# Mutational analysis of a minibinder against ARR22

The target was the two-component response regulator ARR22 from Phaseoleae.

Target sequence: MEGQSSNKRKAIAEPEWDYEFSALVVEEDADVRMAHKEILTLVGARTCDTVGNGQEAVNLHLNGKTFDLILMDFDMPGGDGFVTTNKLRSMGVHSLILSVSGPCSQDTVQRFLKEIPIDGHYIKPLTVQMLQEALQKLNLKP

Starting minibinder: SEEAIRERIDLAKMIYRGWRERLKGKIPSDFGRAYLEGLEEEVIRLYEILGADEEAEEFKKEIAQ

Predicted starting complex, target first:
Amino acid sequence: MEGQSSNKRKAIAEPEWDYEFSALVVEEDADVRMAHKEILTLVGARTCDTVGNGQEAVNLHLNGKTFDLILMDFDMPGGDGFVTTNKLRSMGVHSLILSVSGPCSQDTVQRFLKEIPIDGHYIKPLTVQMLQEALQKLNLKP
Amino acid sequence: SEEAIRERIDLAKMIYRGWRERLKGKIPSDFGRAYLEGLEEEVIRLYEILGADEEAEEFKKEIAQ
Repeated sequence: MEGQSSNKRKAIAEPEWDYEFSALVVEEDADVRMAHKEILTLVGARTCDTVGNGQEAVNLHLNGKTFDLILMDFDMPGGDGFVTTNKLRSMGVHSLILSVSGPCSQDTVQRFLKEIPIDGHYIKPLTVQMLQEALQKLNLKP
Repeated sequence: SEEAIRERIDLAKMIYRGWRERLKGKIPSDFGRAYLEGLEEEVIRLYEILGADEEAEEFKKEIAQ
């Protein structure tokens, strides 16, 4: 086939079908945690681990686990998502970190993006389309 | 590939049906309602990518039940 299928790039917002990334969901609410694991599976996550709080996420990394993508709940009490994100970065974790929350003001979202070392922020629930767009933007594949 | 898209459709429909059964007879939360709607939209979108209009319409009828 020809290497410049320009019609496909121009005409289609086709989903990315890469099944080789690993994910971690950090989420206290069991239903939201399962829903986000399901959506990650639909976008092509090969593995998806789940934990219920930030300390468990840190413990996974201390035990040598690594992830390409982390979905970090910012609704957890006491700013646990903020603290955990900063802790993981201080440990040298370079995973893509996407934070999620219930509805909040655009000013709050901008503050998160400025002050916390995340790669994006989304309002719950995540959709397949949101994740595909995020992965495409951050995963500069030809 | 068409096969990969159909596998994704099958998975999304299985997830959708499981949640719909769990919520049968209950008032869904705002999160649950939005999540189901997102799954519905994704299945329909994937059928549209395949050009499978009859299957999309059949699924829309399932949603309406």

Every structure and effect reported here was computed rather than measured.

## 1. Phe31Leu

Phe31, in the binder's second helix, packed against target Val32, Ala35, Lys124 and Pro125. With leucine there, the variant was predicted to bind more weakly. Leu31 no longer reached target Ala35, the pose shifted, and binder Tyr35 exchanged its hydrogen bonds to the target's Ala35 backbone and Glu38 for others to His36 and the Leu126 backbone. The broad aromatic ring probably helped to seat this helix.

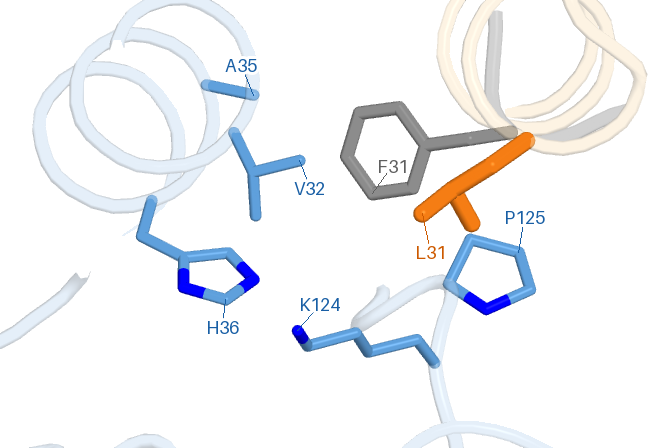
Phe31Leu beside target Val32, Ala35, His36, Lys124 and Pro125, with the old side chain gray, the new one orange and target residues blue. Only one of the repeated predictions is pictured each time, with dashes for its possible hydrogen bonds; the text goes by what most predictions agree on, which may be fewer bonds.

## 2. Ile15Leu

In the first helix, Ile15 lay against target Glu38 and Leu42. The predicted effect of exchanging it for leucine was negative. Leu15 touched only Glu38, and binder Tyr35 lost its hydrogen bond to the target's Ala35 backbone. Since the two residues are isomers, shape was the likely cause.

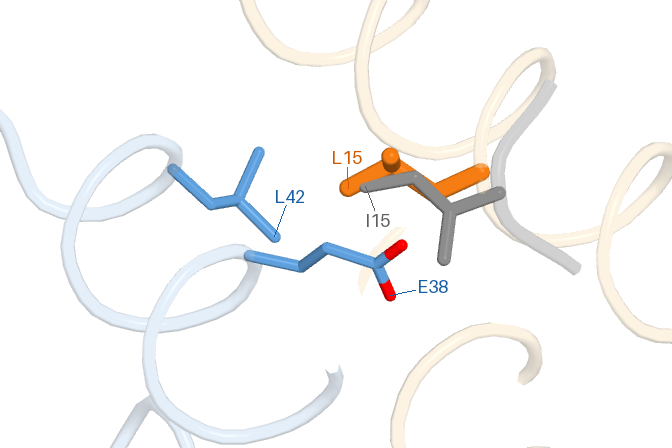
Ile15Leu with target Glu38 and Leu42.

## 3. Trp19Arg

Trp19, also in the first helix, packed against target Asp31, Ala35 and Glu38 and hydrogen-bonded to Glu38. Arginine was predicted to be severely damaging, and the variant could not be placed reliably on the target. Although its charge complemented the acidic neighbours, it presumably could not replace the rigid indole surface.

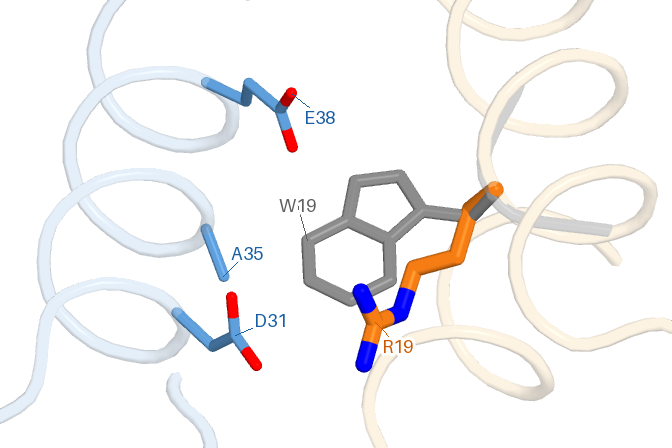
Trp19Arg laid onto the baseline pose, with target Asp31, Ala35 and Glu38.

## 4. Gly32Ser

Gly32, in the second helix, had no consistent contact with the target. The serine variant was predicted to bind much more tightly and became the baseline. Ser32 made no lasting contact either, so the interface offered no direct explanation. Serine restricts the backbone more than glycine does and may have steadied the helix beside binder Phe31.

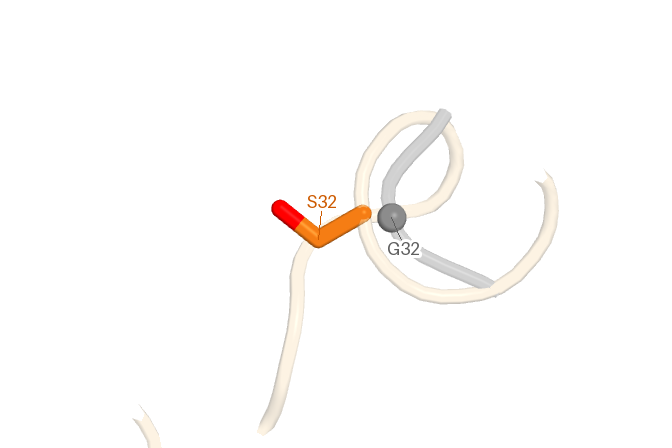
Gly32Ser, with no target residue near enough to be drawn.

## 5. Trp19Phe

In the new baseline, Trp19 rested on target Asp31 and Ala35 and retained its hydrogen bond to Glu38. Phenylalanine gave a far poorer predicted binder, with no dependable binding mode. Aromatic character alone seemed insufficient, as phenylalanine is smaller and lacks the indole NH that donates the hydrogen bond.

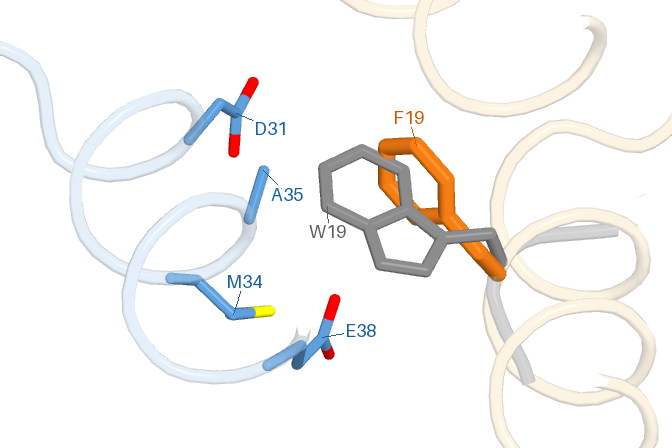
Trp19Phe laid onto the baseline pose, with target Asp31, Met34, Ala35 and Glu38.

## 6. Glu42Gly

Glu42 of the binder's second helix leaned on target Val128. Removing its side chain was predicted to weaken binding greatly, and the model settled on no convincing complex. Glycine may have both uncovered the valine and loosened the helix.

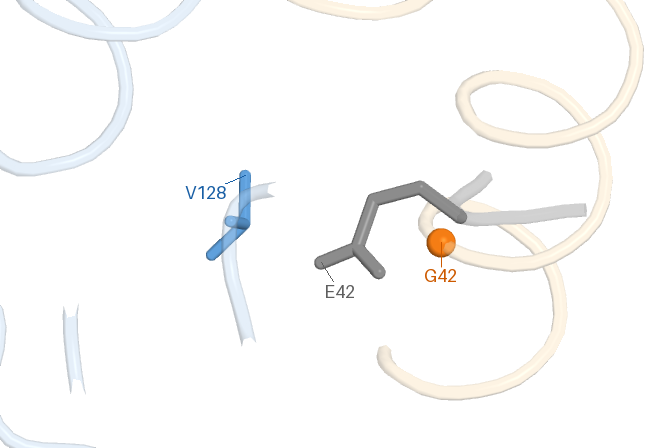
Glu42Gly with target Val128.

## 7. Trp19Arg

Arginine again replaced the tryptophan that contacted target Asp31, Ala35 and Glu38, now alongside binder Ser32. The predicted effect was strongly negative. This time Arg19 formed salt bridges with Asp31 and Glu38, hydrogen-bonded to the Asp31 backbone and touched Ala35. These pairings apparently could not compensate for the ring, perhaps because ordering and desolvating a flexible, charged side chain is costly.

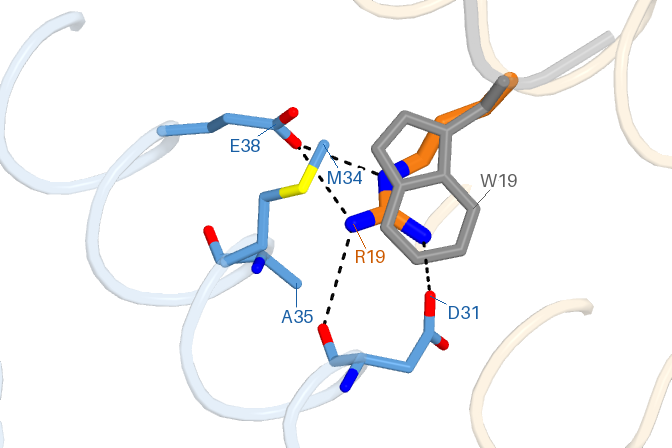
Trp19Arg with target Asp31, Met34, Ala35 and Glu38.

## 8. Ala12Phe

Ala12, in the first helix, sat against target Leu42. Phenylalanine at this position was predicted to be highly damaging. The binder's placement became uncertain, suggesting that a space suited to a methyl group could not comfortably take a ring.

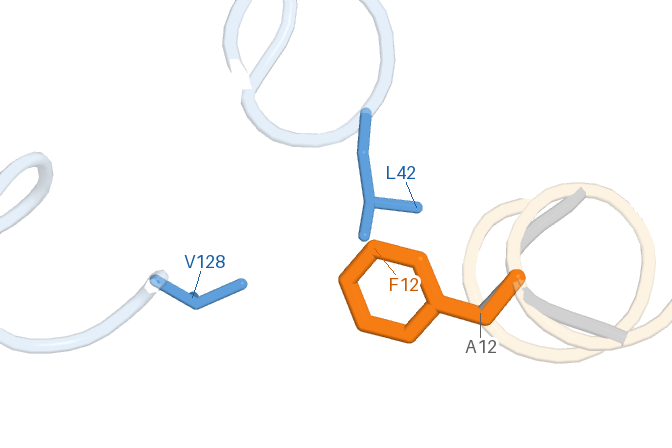
Ala12Phe laid onto the baseline pose, with target Leu42 and Val128.

## 9. Phe31Leu

Leucine was tested again, this time next to Ser32, with Phe31 still covering target Val32, Ala35, Lys124 and Pro125. The variant was predicted to bind much more weakly. As before, position 31 lost target Ala35, and binder Tyr35 gave up its hydrogen bonds to the Ala35 backbone and Glu38 in favor of target His36. A new salt bridge from binder Arg22 to target Glu38 did not offset the loss. The recurrence suggested that Phe31 helped position Tyr35.

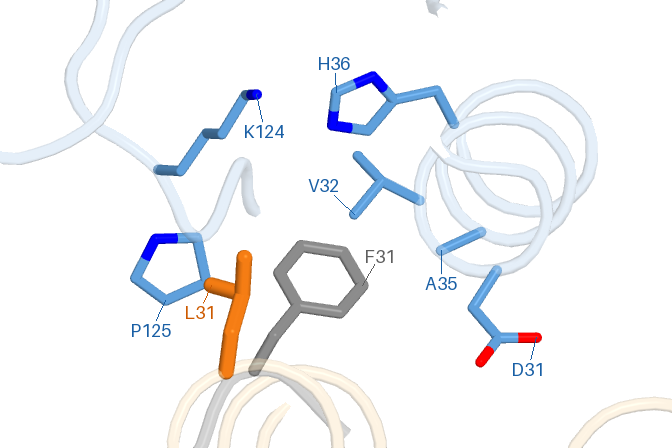
Phe31Leu with target Asp31, Val32, Ala35, His36, Lys124 and Pro125.

## 10. Gly38His

Gly38, in the second helix, made no sustained contact with the target. Histidine was predicted to be advantageous and was carried forward with Ser32. His38 packed against target Thr127 and Val128 and hydrogen-bonded to the Val128 backbone. The pose shifted, with binder Glu42 gaining a hydrogen bond to target Gln129 and binder Arg8 leaving target Trp17. The imidazole probably filled unused space while satisfying a backbone polar group.

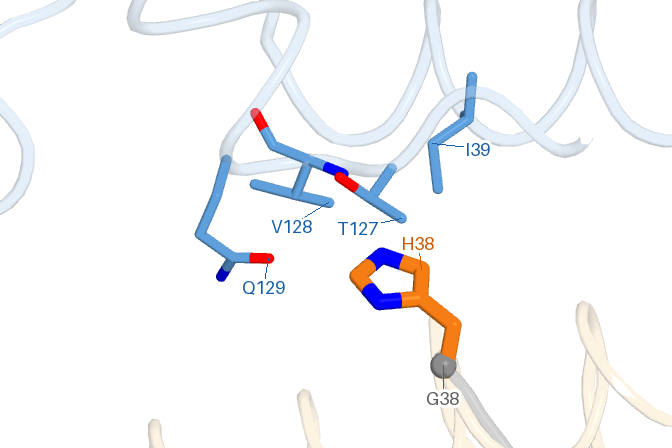
Gly38His with target Ile39, Thr127, Val128 and Gln129, the previous binder laid onto the new pose.

## 11. Ile49Ala

Further along the second helix, Ile49 only grazed target Ile12. Truncation to alanine was predicted to be tolerated, and the baseline was retained. Ala49 had no regular target partner, implying that this peripheral contact had contributed little.

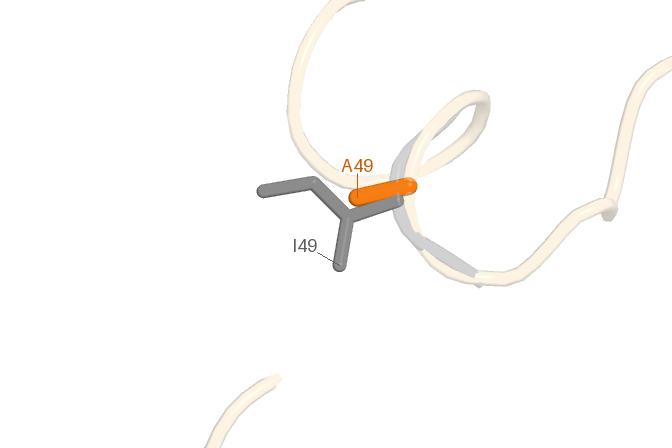
Ile49Ala, the previous binder laid onto the new pose, with no target residue close enough to show.

## 12. Ile15Arg

By this stage, Ile15 packed only against target Glu38. Substituting arginine produced a much poorer predicted binder. Arg15 kept that contact and hydrogen-bonded to target Thr41, but the pose moved and no salt bridge with Glu38 appeared. An uncompensated charge near the nonpolar target Leu42 may have been responsible.

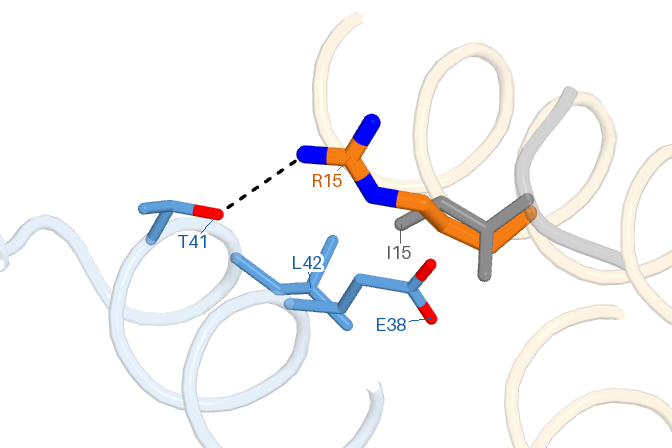
Ile15Arg with target Glu38, Thr41 and Leu42.

## 13. Phe31Met

Methionine replaced the phenylalanine that spanned target Val32, Ala35, Lys124 and Pro125. It was predicted to weaken binding sharply. Met31 held only Lys124 and Pro125, and in the shifted pose binder Arg8 regained target Trp17. Binder Tyr35 again abandoned its usual hydrogen bonds for target His36. Like leucine, methionine seemed unable to reproduce the ring's flat packing surface.

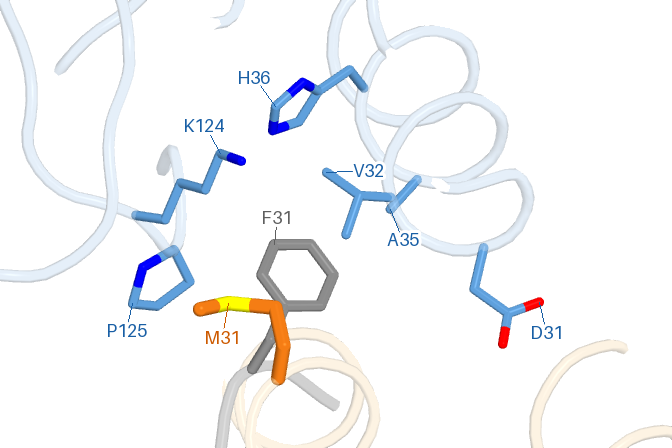
Phe31Met with target Asp31, Val32, Ala35, His36, Lys124 and Pro125.

## 14. Ile15Tyr

Ile15, still resting on target Glu38, was next mutated to tyrosine. Predicted binding was essentially unchanged, and the mutation was not kept. Tyr15 reached both Glu38 and Leu42 of the target, while binder Glu42 lost its hydrogen bond to target Gln129. The gain and loss may have cancelled, and bulk alone was evidently no obstacle here.

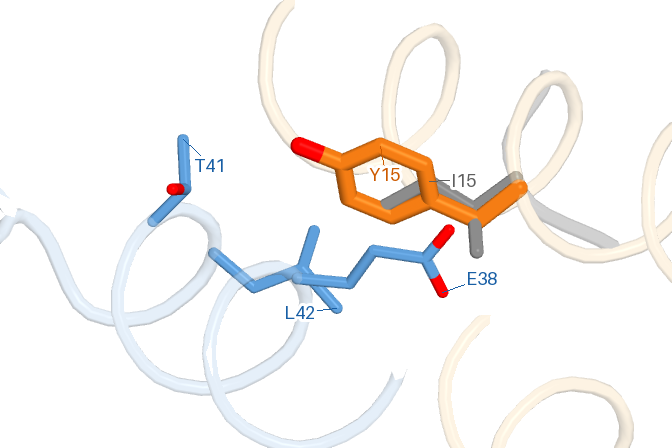
Ile15Tyr with target Glu38, Thr41 and Leu42.

## 15. Ala12Tyr

Tyrosine took the place of Ala12, whose methyl group contacted target Leu42. The predicted effect was markedly negative. Tyr12 touched target Leu42 and Val128, and binder Trp19 gained packing against target Glu38, so the added contacts did not explain the result. Together with the phenylalanine variant, it suggested that a large ring hindered close approach of the helix.

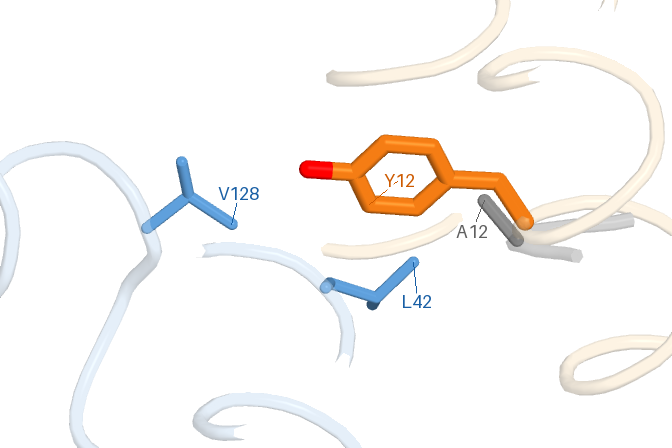
Ala12Tyr with target Leu42 and Val128.

## 16. Leu50Met

Leu50, in the second helix, had no persistent target contact. Methionine was predicted to be neutral and was not adopted. It too remained outside the interface, where a conservative hydrophobic exchange would be expected to matter little.

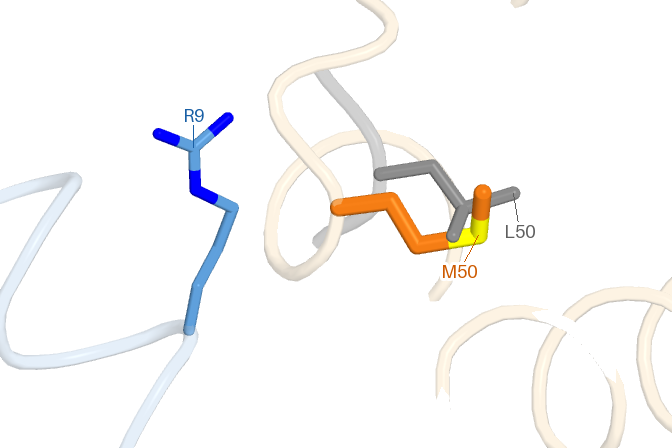
Leu50Met with target Arg9.

## The final design and the target's preferences

The best design carried Gly32Ser and Gly38His. It had a confidently modelled interface and was predicted to bind far more tightly than the starting minibinder.

Final sequence: SEEAIRERIDLAKMIYRGWRERLKGKIPSDFSRAYLEHLEEEVIRLYEILGADEEAEEFKKEIAQ

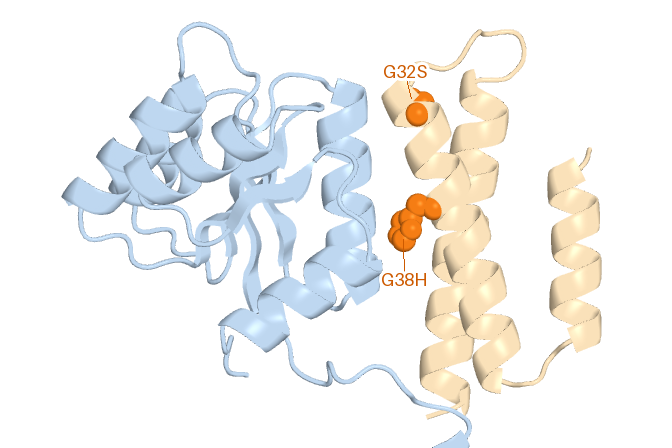
The final complex, with the target pale blue, the binder pale orange and the side chains that differ from the start as orange spheres.

The predictions favored an aromatic core: binder Trp19 over target Asp31, Met34 and Ala35, donating a hydrogen bond to Glu38, and binder Phe31 across target Val32, Ala35, Lys124 and Pro125. Binder Tyr35 was never mutated, but lost its hydrogen bond to the target's Ala35 backbone in several poorer predicted binders. Around this core, the models preferred a small residue at binder position 12 against target Leu42, and isoleucine or tyrosine at position 15 against target Glu38. On the second helix, they favored serine at 32, outside the interface, with His38 and Glu42 engaging the target's Thr127 to Gln129. Binder positions 49 and 50 accepted the mutations tested.

The predictions argued against glycine at binder positions 32, 38 and 42, large rings at 12, leucine or methionine at 31, phenylalanine at 19 and leucine at 15. They also disfavored arginine at 15 and 19, despite the target's nearby acidic residues, suggesting that side-chain shape mattered more on this surface than complementary charge.